Scientist: The target is a helix-turn-helix domain-containing protein from Burkholderiales, possibly just one domain of it: MFDYLSCSTTRSRIVTKEQIINMKIGKVIARKRKIAGYTQEEVAEHLGIGSEAYSRIERGLISPGILKLYELADLFKCGVESFLIEGSRRSSDQAEYISQMIAKNSVVDRQLIIALVEKLSRHLLRKGSKAQKETDDSFMV

The starting binder is a nanobody, numbered sequentially along its chain: QVQLVESGGGLVQAEGSLRLSCLVSGDVEDDDTLGWYRQAPGKQREFVARIGGFGITKYADSVRGRFTISKDNSKKTLYLQMGSLQPEDTAVYYCRLIDNGRYWGQGTQVTVSS

A model of the two together, with the target as the first chain:
């Protein structure tokens, strides 16, 4: 058996933690730009950098540094922390992201959004419980 | 790699309507910004309209109210609905992927006769 194969099964390029973080931040930056309605060229001009350099930031090929994140936050009219929390798997960060998304909605629209989220969450929990219950029944044979 | 193929150009009389299509293939995301540009004889290529991933549109002043940009992500197709056409709208119309590179279609001729 290939116990040493576990090292060789990573024969794809190794993705560092830095690259993963840069890709997550870059995706959030791109989403905020698109929500604000800017092209990459327009953002690059505001930052005083080339369009290709900016494109690399969005693709996660280079880190944008803290000062650039503050400049982008000002341009996109968002908190600088949002670049860090929106890709997070932590439920508290996900909740903060949802809060920021709906802050500009009317009270009526927020109530609708909350109702839909609640119904979907209950549905997904019920579906998961049903699947586990079916699995448990098969073990009782 | 990205490919853009325009279609729907032709000859139309003034005040007429025409719909352009652009089939998009390759490494393009549903929320990427796509647009239309045009080049009249003897003039520089100019911006016409663009649409972002959240439906945010921008139009050149000369076409606002007459042209409508849209896209269908399931068909990978960008559209330009042109109404109230005038002879000044005569040009080669180009589809463009605006972000992450400079990808252009080959263009489609629109000719508006008076």
């Amino acid at each position: 058996m290939f116990d040493y194969l576990s090292c060789s099964t990573t024969r794809s390029r190794i993705v560092t933690k830095e690259q993963i973080i840069n890709m997550k931040i870059g995706k959030v930056i791109a989403r905020k730009r698109k929500i604000a309605g800017y092209t990459q060229e327009e953002v690059a001009e505001h930052l005083g950098i080339g369009s290709e350099a900016y494109s690399r930031i969005e693709r996660g090929l280079i880190s944008p540094g803290i000062l650039k994140l503050y400049e982008l936050a000002d341009l996109f009219k968002c908190g600088v922390e949002s670049f860090l929390i929106e890709g997070s798997r932590r439920s508290s960060d996900q909740a903060e992201y949802i809060s920021q998304m709906i802050a500009k909605n009317s009270v009526v629209d927020r109530q609708l959004i909350i109702a839909l989220v609640e119904k979907l969450s209950r549905h997904l929990l019920r579906k998961g419980s049903k699947a586990q219950k079916e699995t448990d029944d098969s073990f009782m044979v | 790699q990205v490919q853009l193929v325009e279609s729907g150009g032709g000859l139309v009389q003034a005040e007429g309507s025409l719909r352009l299509s652009c089939l998009v293939s390759g490494d393009v995301e549903d929320d990427d910004t796509l647009g239309w540009y045009r080049q009249a004889p003897g003039k520089q290529r100019e911006f016409v309209a663009r649409i972002g991933g959240f439906g945010i549109t921008k139009y050149a002043d000369s076409v606002r109210g007459r042209f409508t940009i849209s896209k269908d992500n399931s068909k990978k197709t960008l559209y330009l609905q042109m109404g109230s056409l005038q002879p000044e709208d005569t040009a080669v119309y180009y589809c463009r992927l605006i972000d992450n590179g400079r990808y252009w279609g080959q263009g489609t001729q629109v000719t508006v006769s008076s």

How does it sit?

Colleague: Every structure and outcome here comes from computation, with nothing measured in the lab. The nanobody covers the target's G37–T39 loop and neighbouring helices. In CDR1, D31 and D32 form salt bridges with target K34. In CDR2, F54 and I56 rest against target I35, while R50 and K58 pair with target E42. In CDR3, I98, D99 and N100 reach target R33, T39, Q40 and S55.

Scientist: The first candidate is F54->L/D99->G. Binder F54 lies against target K34 and I35, while D99 pairs with target R33, touches Q40 and hydrogen-bonds to its backbone.

Colleague: It scores below the start, which remains our baseline, the best design so far. No reliable placement emerges. Losing either the aromatic surface or the salt bridge could be responsible.

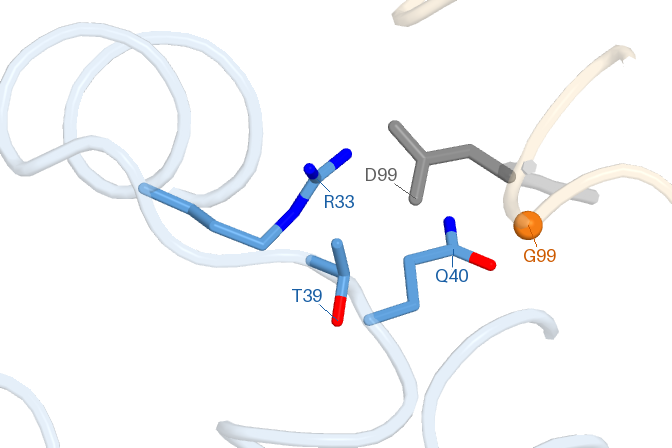
D99->G overlaid on the earlier pose near target R33, T39 and Q40, with the old side chain gray, the new orange and the target blue. The close-ups each come from a single predicted structure, whose polar contacts are dashed; a bond that most other predictions lack is treated as absent in the text.

Scientist: What about D32->V/F54->L? That replaces a partner of target K34 and the ring beside K34 and I35.

Colleague: The modelled interaction gets weaker, and the pose is uncertain. Valine cannot pair with lysine and leucine offers less flat surface, but their effects can't be separated.

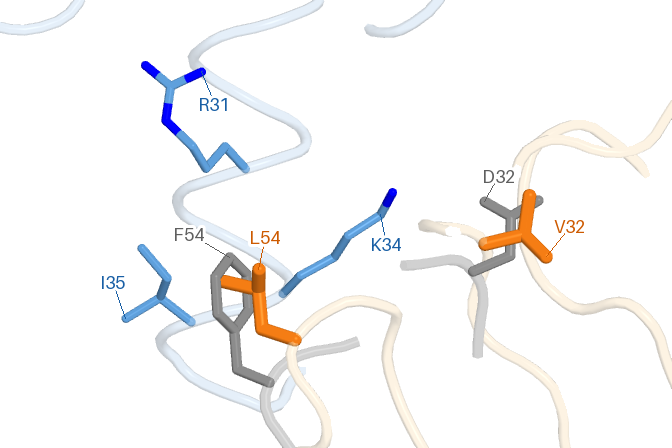
D32->V/F54->L with target R31, K34 and I35.

Scientist: And N100->A alone? The binder's asparagine hydrogen-bonds to target Q40 and S55.

Colleague: That is predicted to be damaging, with no dependable pose. Alanine could keep the backbone bond to Q40, so the missing side-chain amide is the likely cause.

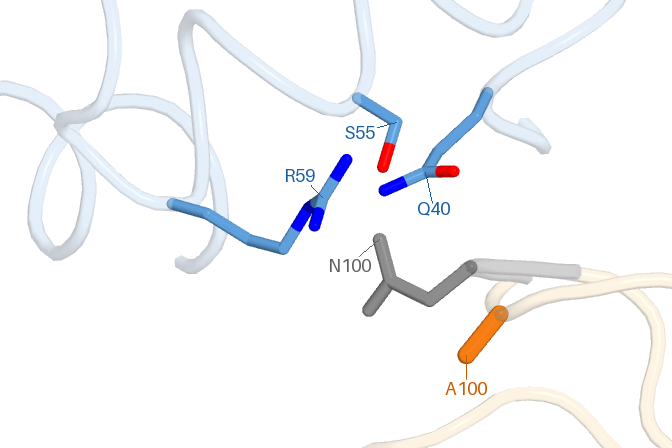
N100->A overlaid on the earlier pose near target Q40, S55 and R59.

Scientist: Take I98->L, where the binder's isoleucine leans on target T39.

Colleague: It is predicted to be tolerated, scoring about level, so the baseline keeps isoleucine. Leucine covers T39 too, as might be expected of a similarly sized hydrophobic residue. Binder D99 gains a salt bridge with target K34 but lets go of Q40, perhaps an even trade.

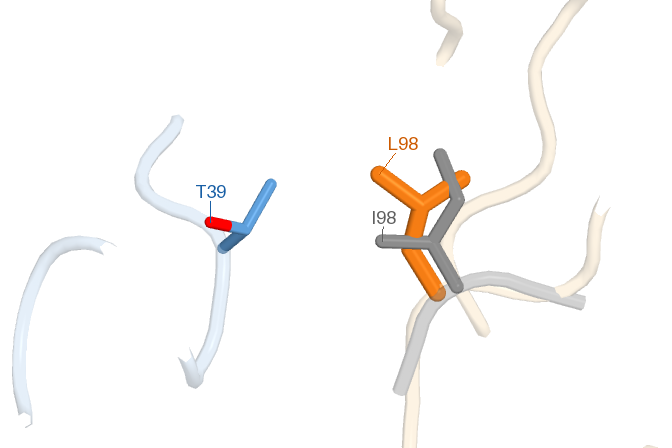
I98->L beside target T39.

Scientist: How does F54->L/D99->N fare? These are again the ring on target K34 and I35 and the acid paired with target R33.

Colleague: It scores below the baseline and can't be placed with confidence. Asparagine keeps aspartate's size without its charge, which may matter, though F54->L clouds that reading.

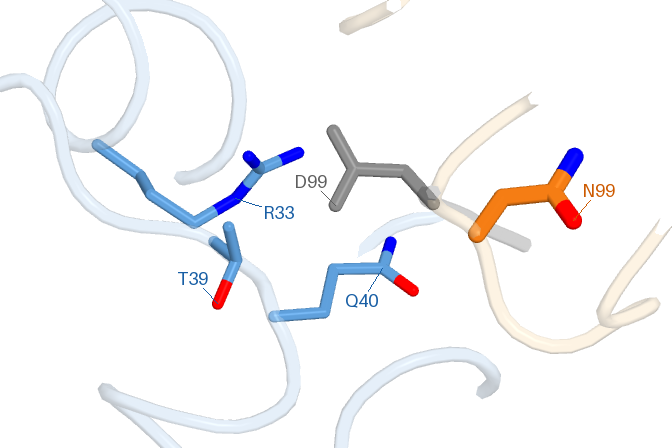
D99->N overlaid on the earlier pose near target R33, T39 and Q40.

Scientist: Now T33->F in CDR1. The binder's threonine only grazes the target's R33.

Colleague: The modelled interaction gets stronger, and this becomes the baseline. The ring lies across target G37, Y38 and T39. Glycine has no side chain, so that loop probably offers an exposed surface that a broad ring can cover and threonine cannot reach.

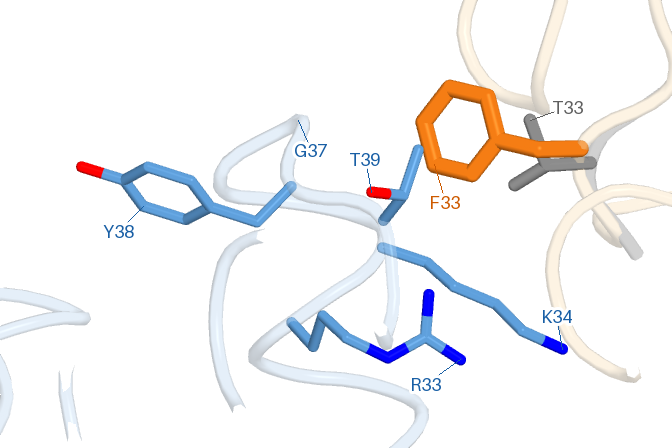
T33->F with target R33, K34, G37, Y38 and T39.

Scientist: On that baseline, consider F54->L/R96->T. Binder F54 still touches target K34 and I35, and R96 in CDR3 forms a salt bridge with target E41.

Colleague: It scores far below the baseline, without a settled pose. A ring and a positive charge disappear together. Every candidate with L54 has fallen short, but always with another substitution alongside.

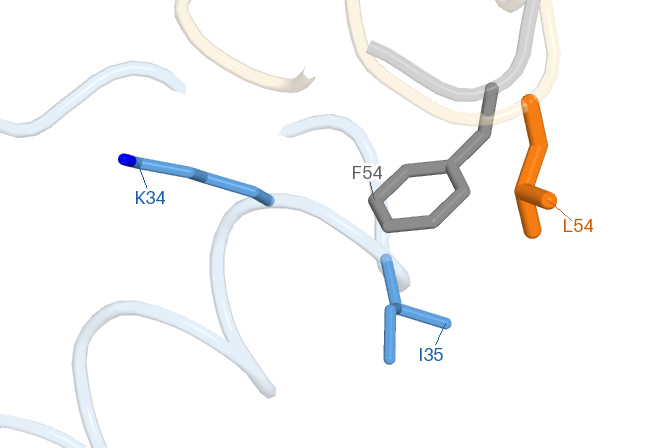
F54->L beside target K34 and I35.

Scientist: Suppose those same contacts, with target K34, I35 and E41, are changed by F54->I/R96->F.

Colleague: That is predicted to be severely damaging, and its position is unresolved. Isoleucine may be a poor stand-in for a flat ring, or a hydrophobic residue may sit badly near E41.

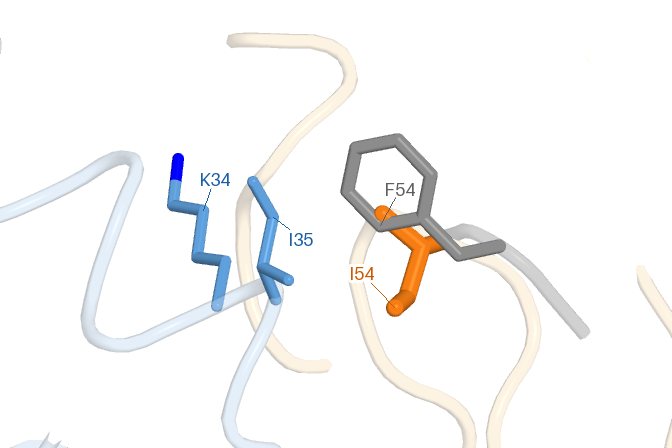
F54->I overlaid on the earlier pose near target K34 and I35.

Scientist: D31->E/R50->K keeps both charges. Binder D31 touches and pairs with target K34. R50 hydrogen-bonds to the target's G37 backbone, contacts T39 and pairs with E42.

Colleague: The modelled interaction gets weaker. E31 still touches K34 but loses the salt bridge. K50 keeps T39 and E42 but loses the backbone bond, and binder K58 no longer pairs with E42. Geometry seems to matter as well as charge: arginine's broad tip can serve several partners more readily than lysine's amine. Either substitution could account for the drop.

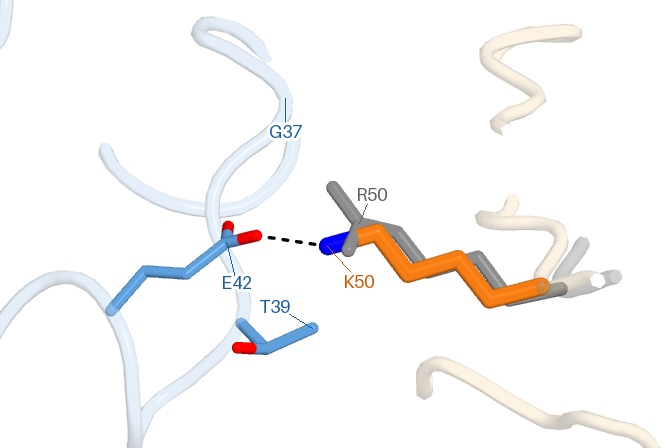
R50->K with target G37, T39 and E42.

Scientist: What happens with D32->G/F33->I? Binder D32 pairs with target K34, and F33 covers the target's G37–T39 loop.

Colleague: The candidate scores far below the baseline, with no trustworthy pose. Glycine removes a charge and may loosen CDR1, while isoleucine probably covers less of the target loop.

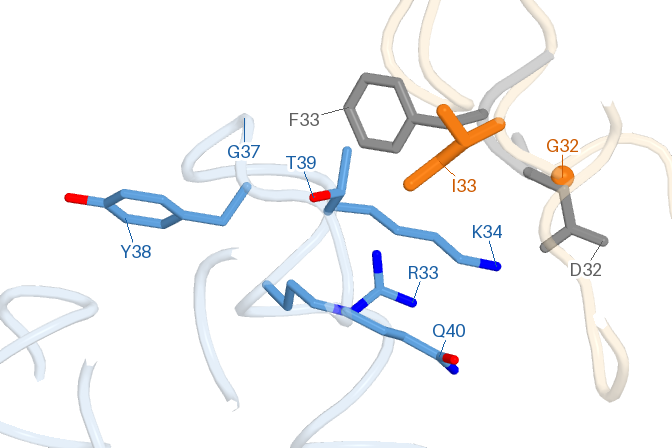
D32->G/F33->I overlaid on the earlier pose near target K34, G37, Y38 and T39.

Scientist: Then D32->Q/D99->Y. The binder's aspartates pair with target K34 and R33 respectively, and D99 also touches Q40.

Colleague: The modelled interaction gets much weaker, and the placement is unclear. Neutralising both acids plausibly suits this positive patch poorly, though tyrosine's bulk could also interfere.

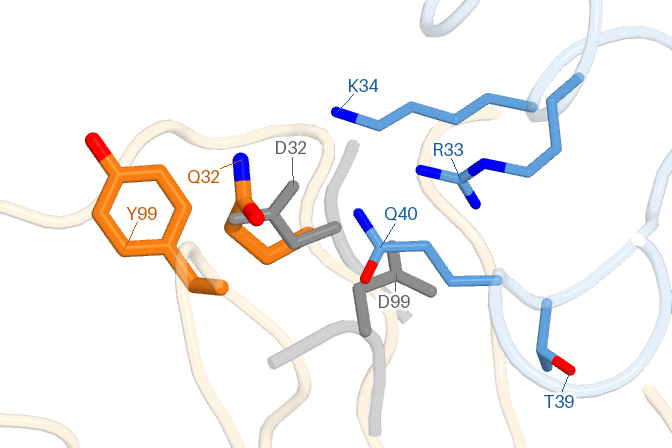
D32->Q/D99->Y overlaid on the earlier pose near target R33, K34 and Q40.

Scientist: What does F33->V do by itself, in place of the ring over target G37, Y38 and T39?

Colleague: It is predicted to be very damaging, leaving no convincing pose. This isolates binder position 33. Valine is hydrophobic but shaped like the original threonine, which suggests the site needs reach and breadth too.

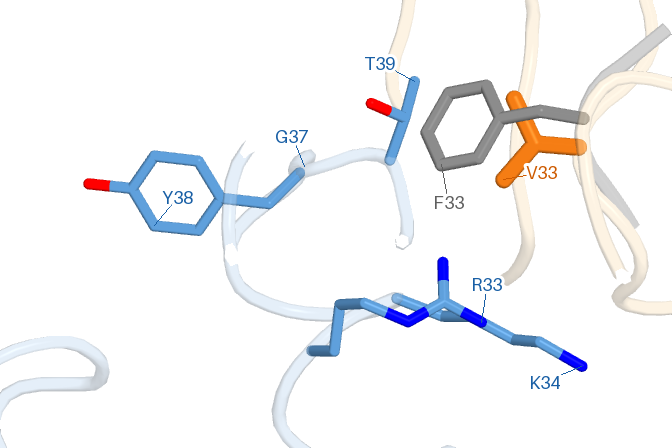
F33->V overlaid with target G37, Y38 and T39 in view.

Scientist: And F33->G/N100->D? Binder F33 covers that same loop, while N100 only brushes target Q40 in this baseline.

Colleague: It falls far below the baseline in score and lacks a reliable pose. Given the valine result, removing the ring could be enough, so we learn little about aspartate at 100.

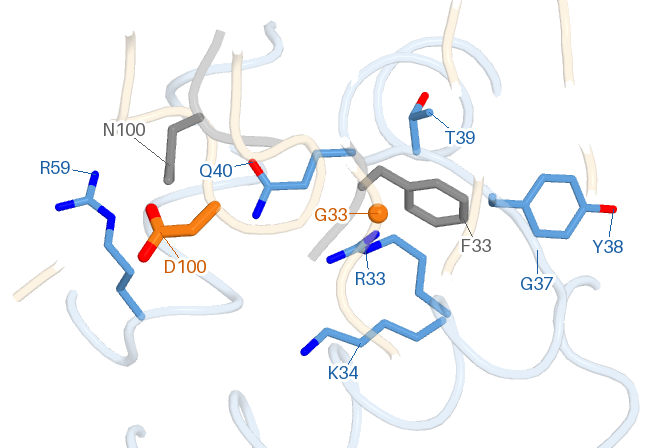
F33->G/N100->D with target G37, Y38, T39, Q40 and R59.

Scientist: Next is F54->Y/R96->K, replacing the binder's ring against target K34 and I35 and its arginine paired with target E41.

Colleague: This is predicted to be advantageous, and both substitutions enter the baseline. Y54 keeps the contacts with K34 and I35, K96 has no persistent target partner, and binder D99 now touches target T39. The E41 salt bridge therefore looks dispensable. That makes ring loss a plausible contributor to the earlier drops with leucine and isoleucine at 54. The contacts don't clearly explain this gain, and neither substitution can take the credit alone.

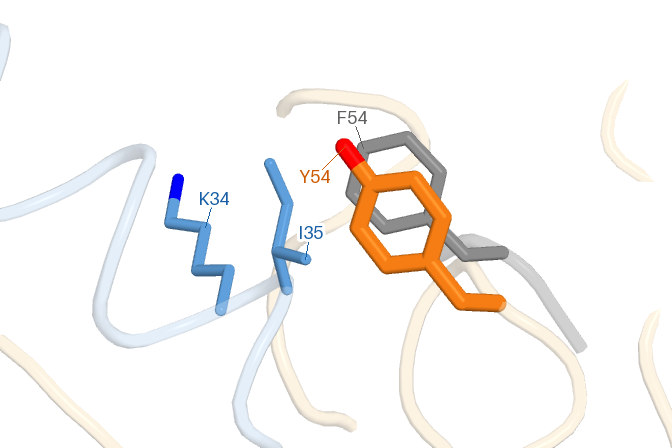
F54->Y beside target K34 and I35.

Scientist: How about I98->L/D99->E? Binder I98 rests on target T39. D99 now pairs with target R33, touches T39 and Q40, and hydrogen-bonds to the Q40 backbone.

Colleague: It scores above the baseline and replaces it. L98 stays on T39. E99 keeps the R33 salt bridge, but gives up T39 and Q40 and comes near the like-charged target E58. Binder N100 gains contact with target R59. The longer acid may let CDR3 settle differently while still reaching R33. Leucine alone made little difference earlier, which hints at glutamate, but that was on a different baseline.

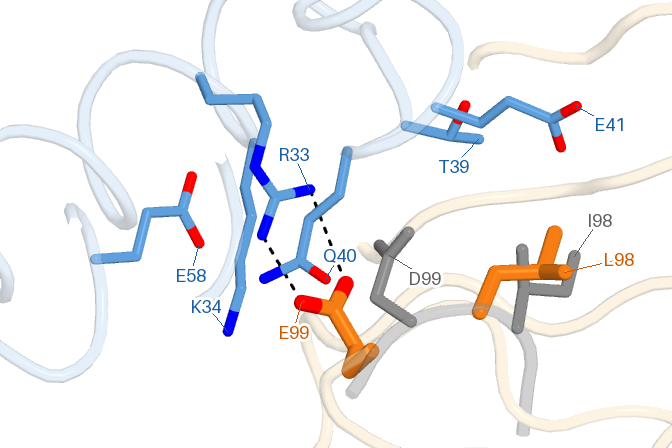
I98->L/D99->E with target R33, T39, Q40 and E58.

Scientist: Consider F33->H/R50->E. Binder F33 now touches target K34 as well as G37, Y38 and T39, and R50 engages G37, T39 and E42.

Colleague: The modelled interaction gets far weaker. H33 keeps only G37 and Y38, E50 scarcely reaches T39, and binder I56 loses target G37. The smaller, more polar ring covers less, and an acid at 50 can neither donate the backbone hydrogen bond nor pair with E42. Both probably contribute.

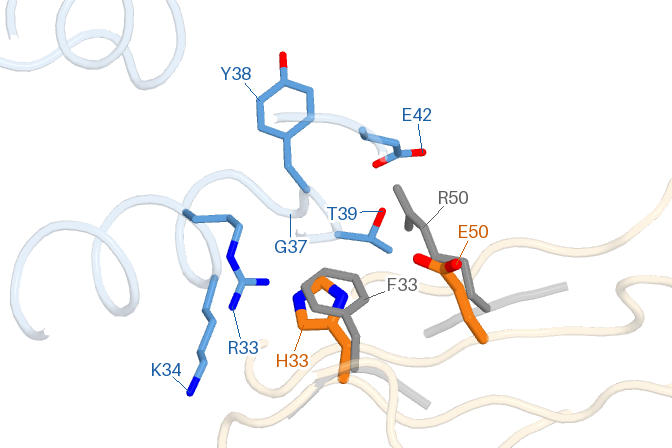
F33->H/R50->E with target K34, G37, Y38, T39 and E42.

Scientist: And R50->Q/L98->R? Binder R50 has those same partners, G37, T39 and E42, and L98 lies against target T39.

Colleague: That is predicted to be highly damaging, with the pose left in doubt. Glutamine cannot form the E42 salt bridge, and arginine puts a long, charged side chain where a hydrophobic one sat. Either could explain it.

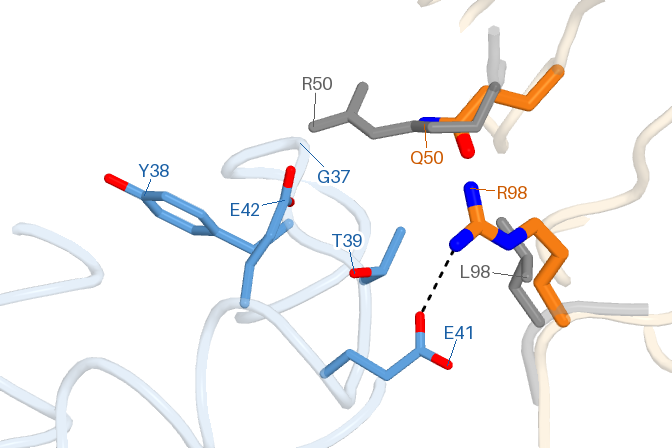
R50->Q/L98->R with target G37, T39, E41 and E42.

Scientist: Which design comes out best overall?

Colleague: The one carrying T33->F/F54->Y/R96->K/I98->L/D99->E: QVQLVESGGGLVQAEGSLRLSCLVSGDVEDDDFLGWYRQAPGKQREFVARIGGYGITKYADSVRGRFTISKDNSKKTLYLQMGSLQPEDTAVYYCKLLENGRYWGQGTQVTVSS

It scores far above the start, although its predicted interface is only moderately confident.

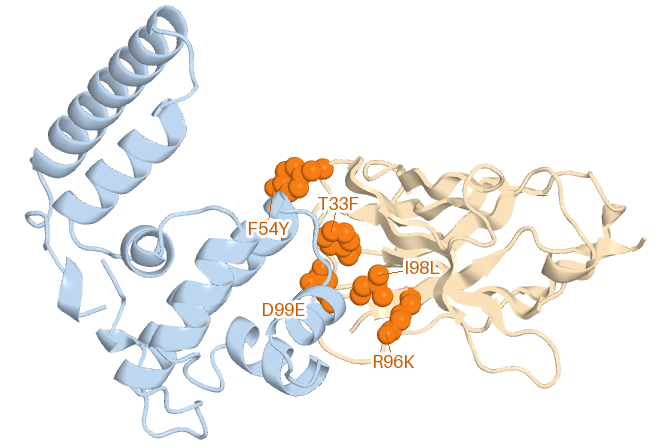
The final complex, with the target pale blue, the binder pale orange and side chains that differ from the start as orange spheres.

Scientist: So what does this target want from a binder?

Colleague: The predictions favor a broad hydrophobic ring at binder position 33, covering target K34 and the G37–T39 loop. That is the clearest lesson, since single substitutions support it. They also favor an aromatic residue at 54 against target K34 and I35, and leucine or isoleucine at 98 on target T39.

Around that core, the favored design matches the target's charges. Binder D31 and D32 meet K34, E99 meets R33, and R50 and K58 meet E42, with R50 also bonding to the G37 backbone. Binder N100 supplies an amide for target Q40 and S55, while position 96 appears not to need its bridge to E41.

The predictions argue against small residues at 33 and alanine at 100. They also discourage aliphatic residues at 54, neutralising the acids at 32 and 99, or replacing R50, though that evidence comes only from paired substitutions.